# Side-chain changes in a minibinder against an RNase H type-1 domain-containing protein

The target was an RNase H type-1 domain-containing protein from Lactobacillaceae, or possibly one domain of it.

Target sequence: MVKLYTDAATNPHSQQSAAGILLVDNGQQIQLKFPLPDVSDNHQAEFLAALTGLKECRARFGLTKPVFFYSDSQIVIDSLNKNYSKSYPDLCHELCQACDQFNLLVNQWLPEKENQGAHNLALQALK

Starting binder sequence: SPTPDELEKIADEKKEEAKKFIEKKLPPSDTDIANLLNALYEQAMLAVNDHKKNGKRGERKIRASFAKVMRKTNKLMVIVIEHAAR

In silico complex, binder last:
Amino acid sequence: MVKLYTDAATNPHSQQSAAGILLVDNGQQIQLKFPLPDVSDNHQAEFLAALTGLKECRARFGLTKPVFFYSDSQIVIDSLNKNYSKSYPDLCHELCQACDQFNLLVNQWLPEKENQGAHNLALQALK
Amino acid sequence: SPTPDELEKIADEKKEEAKKFIEKKLPPSDTDIANLLNALYEQAMLAVNDHKKNGKRGERKIRASFAKVMRKTNKLMVIVIEHAAR
């Protein structure tokens, strides 16, 4: 089983965002961070971080292993559970499609204090 | 088509069925499998609660979401059964 944690950080002064991604498999961690240039909306950044995390998870582990996807973004998790988002319909559709590629993916919300690994990675990539 | 109470009963029965397979085939404290099953139950209950709140509005999408959760639960149970049979 693979655990995927994603988070985003947004700098309101630079209008830049970044993604932090933590993959955990059998006690081993893969720590990733990516700039999200020209993304100033923190909710949009969270969707993009989730999409980036799923892409990296697929590339490294394939689609057959069960994936447990964690996010502290309530809008991302609510959108996945409903298969719909009024505010971000295209990003939600893209994210649902990415999740559905996996043989088994289960998403779960967690509080920000429980997601510090991904959060710190996002901050490290934020300029 | 099933009512919200019937969907809730299906979700509860599936949760109990999955617990019995885990207890029989895996150590009692497999936290990762228990967490996965609980997350799936909570997602099923979101669909049940949306159905109760909205009546027939969006019923087709709500039932599709519930069916997806049941398929995921069944896949998890098969993986557990196949692992335990080895």
């Amino acid at each position: 089983m693979v655990k995927l944690y994603t988070d985003a950080a947004t700098n309101p002064h630079s209008q830049q965002s970044a993604a932090g991604i933590l993959l955990v498999d059998n006690g081993q961690q893969i720590q990733l961070k990516f700039p999200l240039p020209d993304v100033s909306d923190n909710h949009q950044a969270e969707f993009l971080a989730a999409l980036t995390g799923l892409k990296e998870c697929r590339a490294r582990f394939g689609l057959t292993k069960p994936v447990f996807f964690y996010s502290d973004s309530q809008i991302v998790i609510d959108s996945l559970n409903k298969n719909y988002s009024k505010s971000y319909p295209d990003l939600c559709h893209e994210l649902c499609q990415a999740c559905d590629q996996f043989n088994l993916l289960v998403n779960q919300w967690l509080p920000e204090k429980e997601n510090q690994g991904a959060h710190n990675l996002a901050l490290q990539a934020l300029k | 088509s099933p009512t919200p109470d019937e969907l809730e009963k299906i979700a509860d029965e599936k949760k109990e069925e999955a617990k019995k397979f885990i207890e029989k085939k895996l150590p009692p404290s497999d936290t990762d499998i228990a967490n996965l099953l609980n997350a799936l139950y909570e997602q099923a209950m979101l669909a049940v609660n949306d159905h109760k709140k909205n009546g027939k509005r969006g019923e087709r999408k709500i039932r599709a979401s519930f069916a997806k959760v049941m398929r995921k639960t069944n896949k998890l149970m098969v993986i557990v059964i196949e692992h335990a049979a080895r």

All structures and changes in binding described here were computed, not measured.

## K72W

The binder mutation K72W caused a large predicted loss relative to the starting design. In helix 3, K72 had rested against target L104 and hydrogen-bonded to the backbone of target L105. Lysine suits that double role, with a hydrocarbon stem for packing and an amine tip for bonding. The bulky tryptophan probably could not do both, and the variant had no reliable placement on the target.

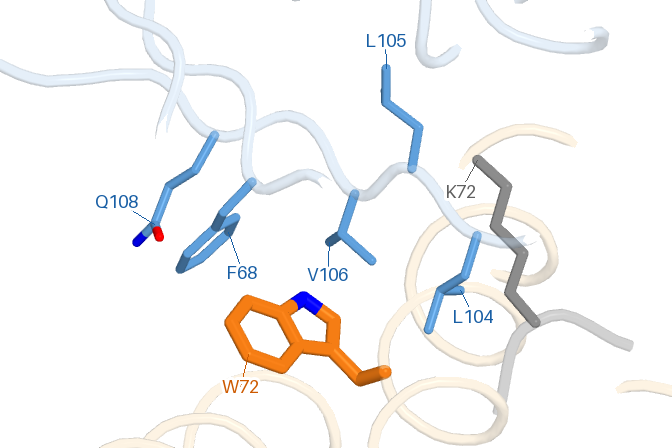
K72W overlaid on the earlier pose near target L104 and L105, with the old side chain gray, the new one orange and target residues blue. Each close-up shows one of several predicted models, with close polar atoms joined by dashes; the text goes by what most predictions agree on, which may be fewer bonds.

## D50S, K75L and L76A

Together, D50S, K75L and L76A were predicted to be strongly deleterious. Binder D50 had made no lasting contact, but in helix 3, K75 had bonded to the backbone of target N103 and L76 had leaned on target L104. Leucine's side chain cannot hydrogen-bond and alanine has little reach, so either might explain why no dependable complex emerged.

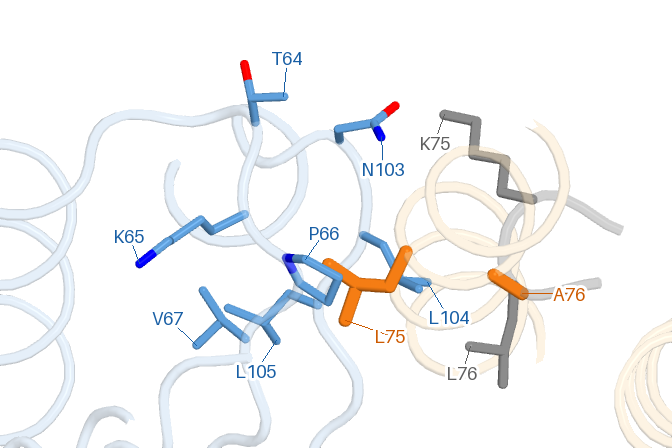
K75L and L76A superimposed on the earlier pose, near target P66, N103 and L104.

## L36Y, A39E and K72R

The variant with L36Y, A39E and K72R was a far poorer predicted binder than the start. In helix 2, L36 had packed against target F68 and V106, while A39 grazed target N107 and Q108. Both grew larger, and arginine kept the charge of binder K72 but changed its bonding geometry. With the binding mode uncertain, no single mutation could be blamed.

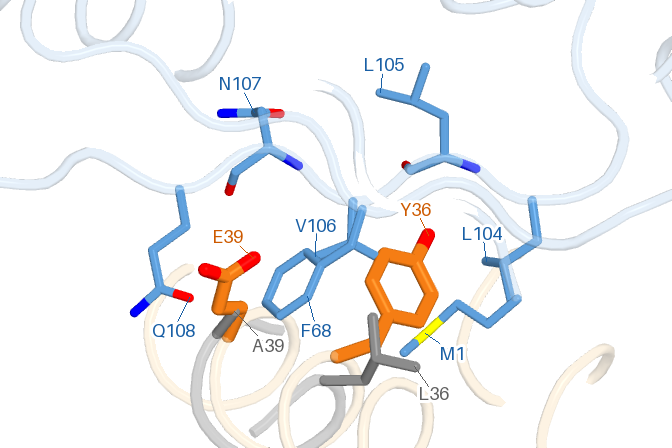
L36Y and A39E placed on the earlier pose, beside target F68, V106 and Q108.

## Q43L and L76V

Pairing Q43L with L76V also brought a large predicted loss. Binder Q43, in helix 2, had touched target N81 and hydrogen-bonded to the backbone of target N107. Leucine lacks the amide for that bond, and valine may have fallen short of target L104, though the variant's position was too uncertain to confirm either idea.

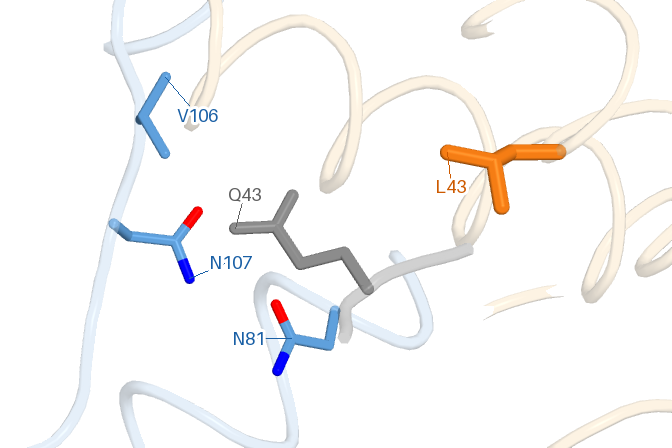
Q43L overlaid on the earlier pose, with target N81, V106 and N107.

## I79A

On its own, I79A underperformed the start by a wide margin in silico. Binder I79, late in helix 3, had lain against target P66. Trimming it to a methyl group left no convincing docked arrangement, suggesting that the starting interface depended on this nonpolar contact.

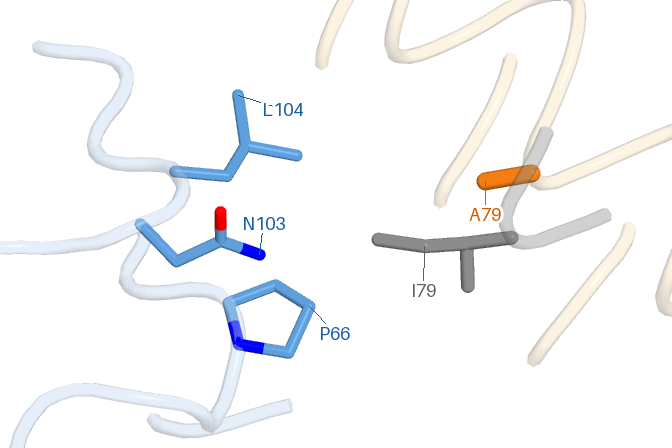
I79A set on the earlier pose, near target P66, N103 and L104.

## S65H

S65H was predicted to be highly deleterious. The small hydroxyl of binder S65, in helix 3, had hydrogen-bonded to target N83. A rigid histidine ring may have been unable to reproduce that geometry, but there was no trustworthy complex to inspect. The start remained the best design so far.

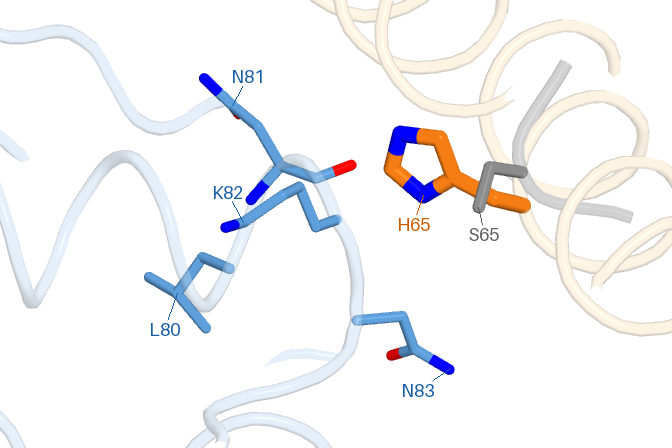
S65H beside target N81, K82 and N83.

## L36M

L36M produced a large predicted gain. Methionine kept the leucine's contacts with target F68 and V106 and also reached target M1 and L104, while binder I79 picked up target L104. A longer, unbranched and flexible side chain probably followed this hydrophobic surface more closely. The variant became the best design so far, and M36 was carried forward.

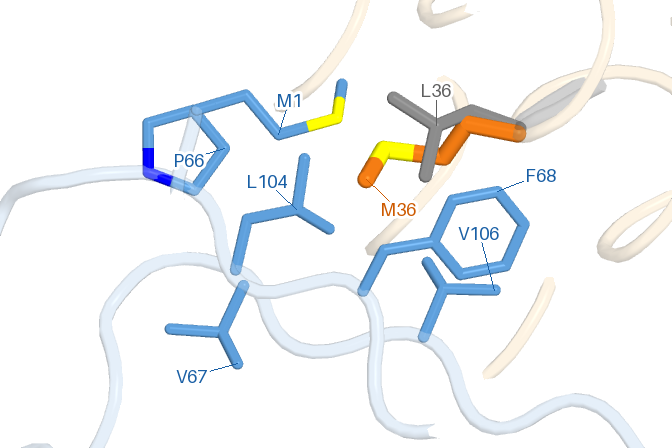
L36M among target M1, F68, L104 and V106.

## K68R, L76F and I79W

Adding K68R, L76F and I79W to the L36M design gave a much poorer predicted binder. Binder K68 had hydrogen-bonded to target N83 and formed a salt bridge with target D100; binder L76 and I79 both met target L104. Enlarging all three may have crowded helix 3 off the surface, as the variant could not be placed reliably.

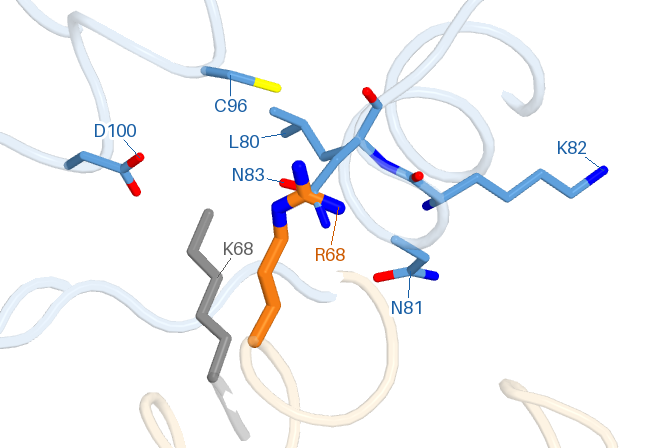
K68R superimposed on the earlier pose, near target N83 and D100.

## E42H, K72F and K75D

A large predicted loss followed E42H, K72F and K75D. Binder E42 had only brushed target Q108, whereas the two lysines had bonded to the target backbone at L105 and N103. Neither phenylalanine nor aspartate can donate such a bond. That is a plausible cause, although no clear binding mode remained to check.

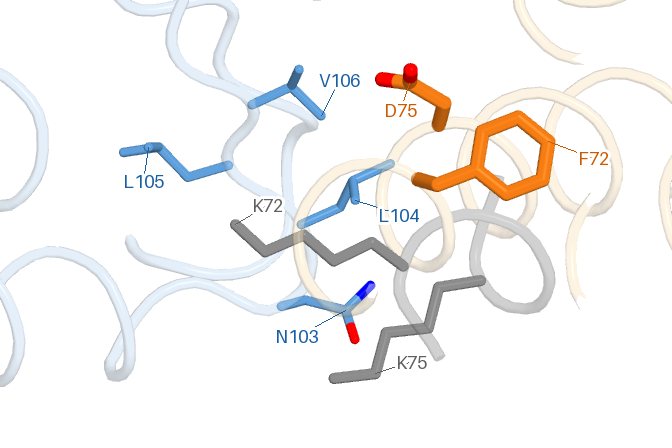
K72F and K75D overlaid on the earlier pose, along target N103 to V106.

## I33W, M36W and A39L

The combination of I33W, M36W and A39L greatly underperformed in silico. In helix 2, W33 found no stable partner, W36 added target P66 and V67 to the methionine's contacts, and L39 extended from target F68 to V106 and Q108. However, binder D32 lost its salt bridge to target K3, and binder N35 left target F68. The extra bulk seemed to buy contacts at its neighbours' expense.

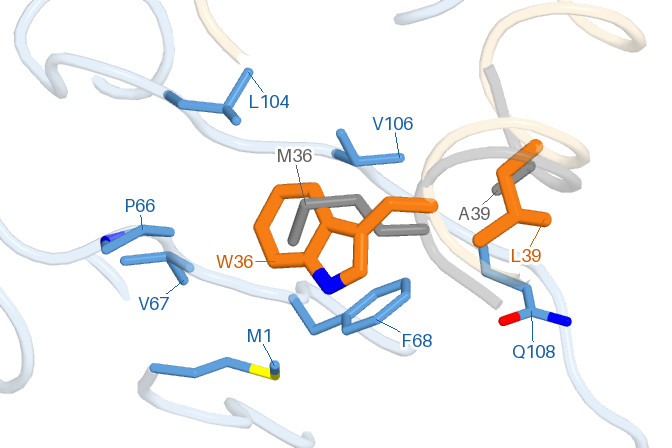
M36W and A39L against target P66, F68, V106 and Q108.

## I33Y and A39T

I33Y with A39T was predicted to be strongly beneficial. Binder I33 had hardly reached target M1, whereas tyrosine packed against it, as aromatic rings often do with methionine. Binder T39 kept target F68, added V106 and Q108, and hydrogen-bonded to the latter, although binder N35 lost touch with target F68. Either mutation could have driven the gain, and both were carried forward.

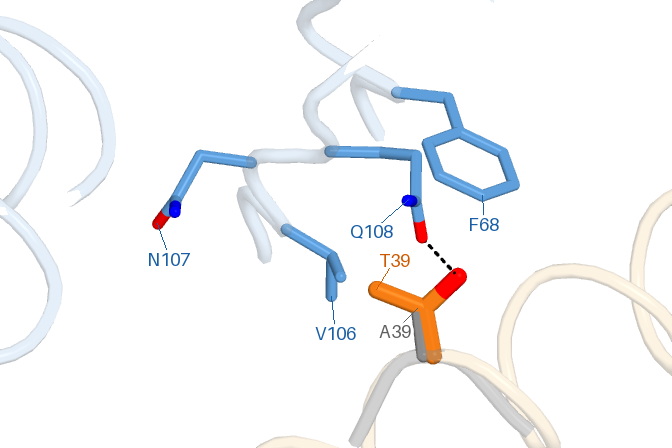
A39T with target F68, V106, N107 and Q108.

## K68A and K72W

Against the new best design so far, K68A plus K72W gave a large predicted loss. Binder A68 could not keep the salt bridge to target D100, and W72 still lay on target L104 but made no bond to the L105 backbone. Binder M36 gained target P66 while binder L46 lost target N81. Packing apparently did not make up for the missing polar links.

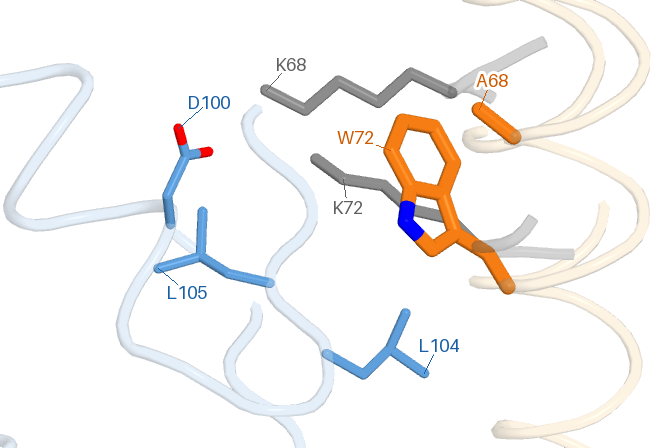
K72W and K68A near target D100, L104 and L105.

## L40F and K72E

L40F and K72E made a far poorer predicted binder. In helix 2, F40 added target L104 to the leucine's contact with target V106, but E72, lacking a side-chain donor, lost the bond to the target L105 backbone. Binder T39 lost its hydrogen bond to target Q108, and the binder's L46 packing and K68 salt bridge went too, suggesting a wider disturbance.

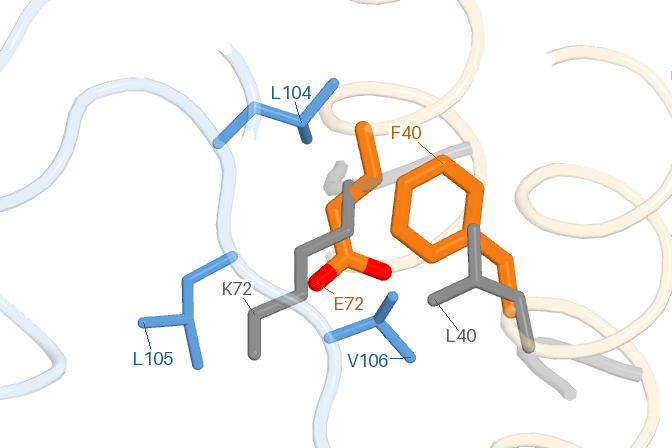
L40F and K72E beside target L104, L105 and V106.

## M36W and T39N

M36W with T39N was predicted to be severely deleterious. This time binder W36 missed target L104, and N39 only skimmed the surface, without the threonine's bond to target Q108. Binder Q43 exchanged its bond to the target N107 backbone for contact with target N81, and binder L76 came away from target L104. Tryptophan may again have been too bulky, but it was never tested alone.

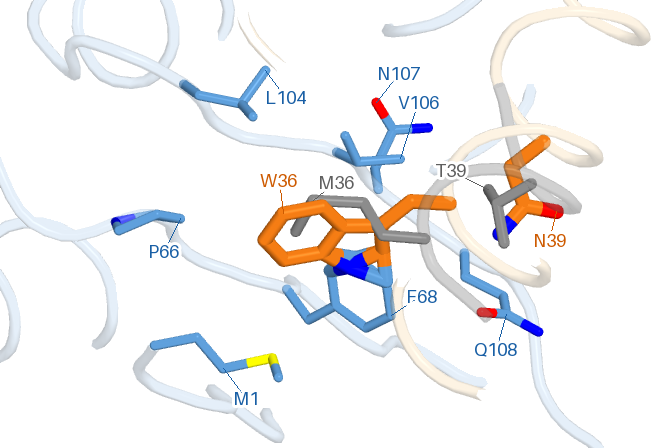
M36W and T39N among target M1, F68, L104 and Q108.

## T39A, S65R and I79A

The variant carrying T39A, S65R and I79A outperformed the best design so far in silico, and all three mutations were kept. Binder S65 had by now only grazed target N81; arginine bonded to that residue's backbone and lay along target K82. Its length and flexibility may offer what histidine could not.

Back as alanine, binder position 39 still touched target F68 and Q108, without the hydrogen bond. Binder A79 scarcely reached target P66 and L104, and binder K75 replaced L76 against target L104. R65 was a plausible but unisolated source of the gain. I79A had caused a large predicted loss in the starting design, so its cost probably depended on the rest of the interface.

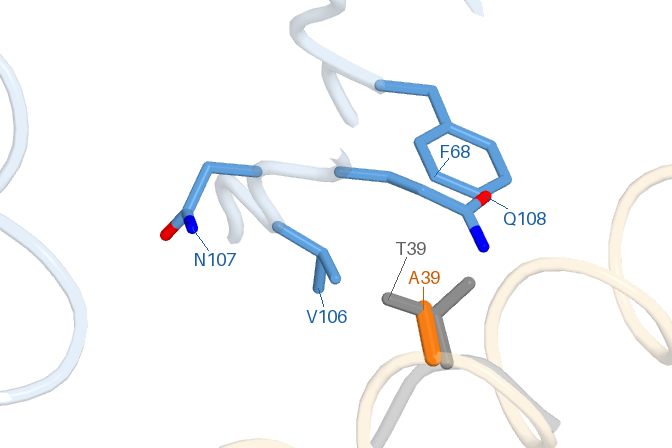
T39A next to target F68, V106, N107 and Q108.

## A39L

A39L alone gave a predicted loss and was not kept. Leucine retained the alanine's contacts with target F68 and Q108 and added target V106, while target L104 switched from binder K75 back to L76. These contacts do not clearly explain the result, though leucine may have been too large for a site that had accepted alanine and threonine.

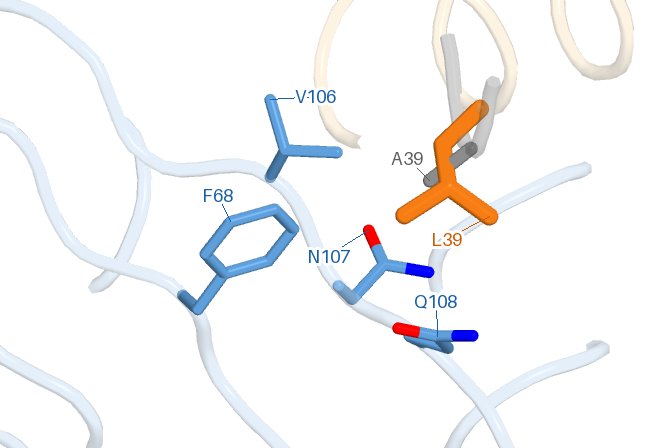
A39L facing target F68, V106 and Q108.

## Q43L, R65W and K72W

With Q43L, R65W and K72W, the design underperformed heavily in silico. The replaced side chains had bonded to the target backbone at N107, N81 and L105, respectively. Swapping them for largely hydrophobic groups probably removed the links that set the binder's orientation, and no credible complex was obtained.

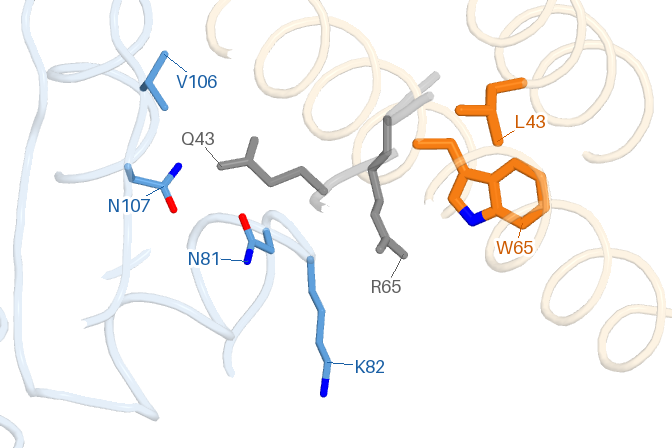
R65W and Q43L near target N81, K82 and N107.

## S1H, S29D and N35K

S1H, S29D and N35K were together predicted to be neutral and were not retained. Binder positions 1 and 29 sat in loops, with no persistent target contact before or after. In helix 2, K35 touched target F68 as asparagine had, so that contact apparently did not require an amide.

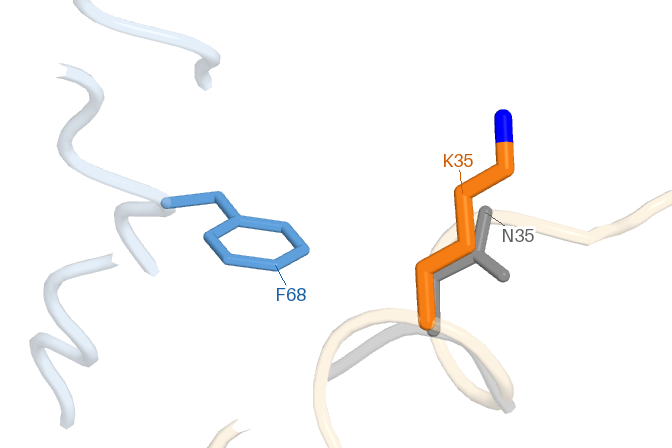
N35K beside target F68.

## N38D, N49E and A67E

Predicted binding was essentially unchanged by N38D, N49E and A67E, and the best design so far stood. None of these binder positions in helices 2 and 3 engaged the target consistently in either form, which probably explains why the added negative charge mattered little.

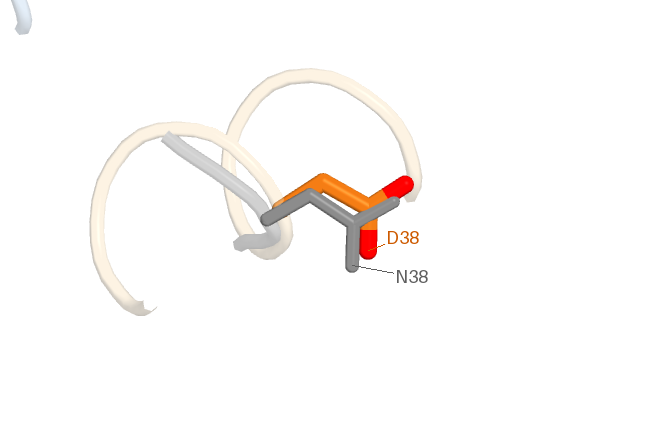
N38D, with no target residue near enough to be drawn.

## The best design and what the predictions favor

The best design overall differed from the start by I33Y, L36M, S65R and I79A. It was a far better predicted binder, with a confidently modelled interface.

Final binder sequence: SPTPDELEKIADEKKEEAKKFIEKKLPPSDTDYANMLNALYEQAMLAVNDHKKNGKRGERKIRARFAKVMRKTNKLMVAVIEHAAR

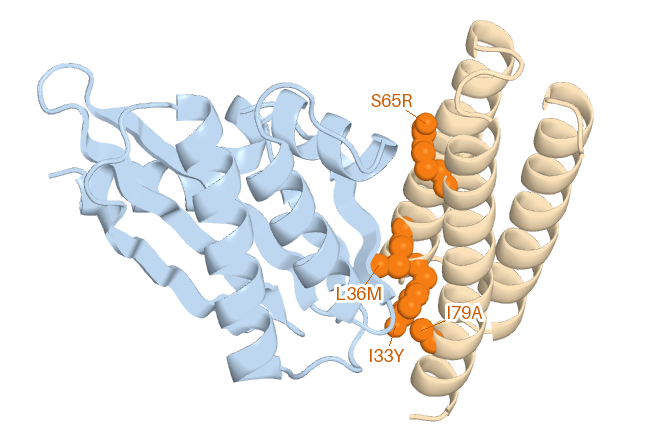
The final complex, with the target pale blue, the binder pale orange and side chains that differ from the start as orange spheres.

The predictions favor well-fitted packing of binder helix 2 over target M1, F68, L104 and V106. Flexible methionine at binder position 36 has the clearest support, since it gave a large predicted gain alone. Around it, the favored binder has tyrosine at 33, a small residue at 39 and leucine at 40.

They also favor long hydrogen-bond donors that reach the target backbone: binder Q43 to target N107, R65 to N81, K72 to L105 and K75 to N103. Salt bridges from binder D32 to target K3 and binder K68 to target D100 add to these links. Most of these roles were inferred from contacts and combined mutations, but every variant that replaced K72 suffered a large predicted loss.

The changes to avoid are replacing those donors with hydrophobic or acidic residues, and putting large aromatics at binder position 36 or leucine at 39, even where they add contacts. Trimming binder I79 was tolerated only alongside other changes, while the combinations made mostly away from the interface had little predicted effect.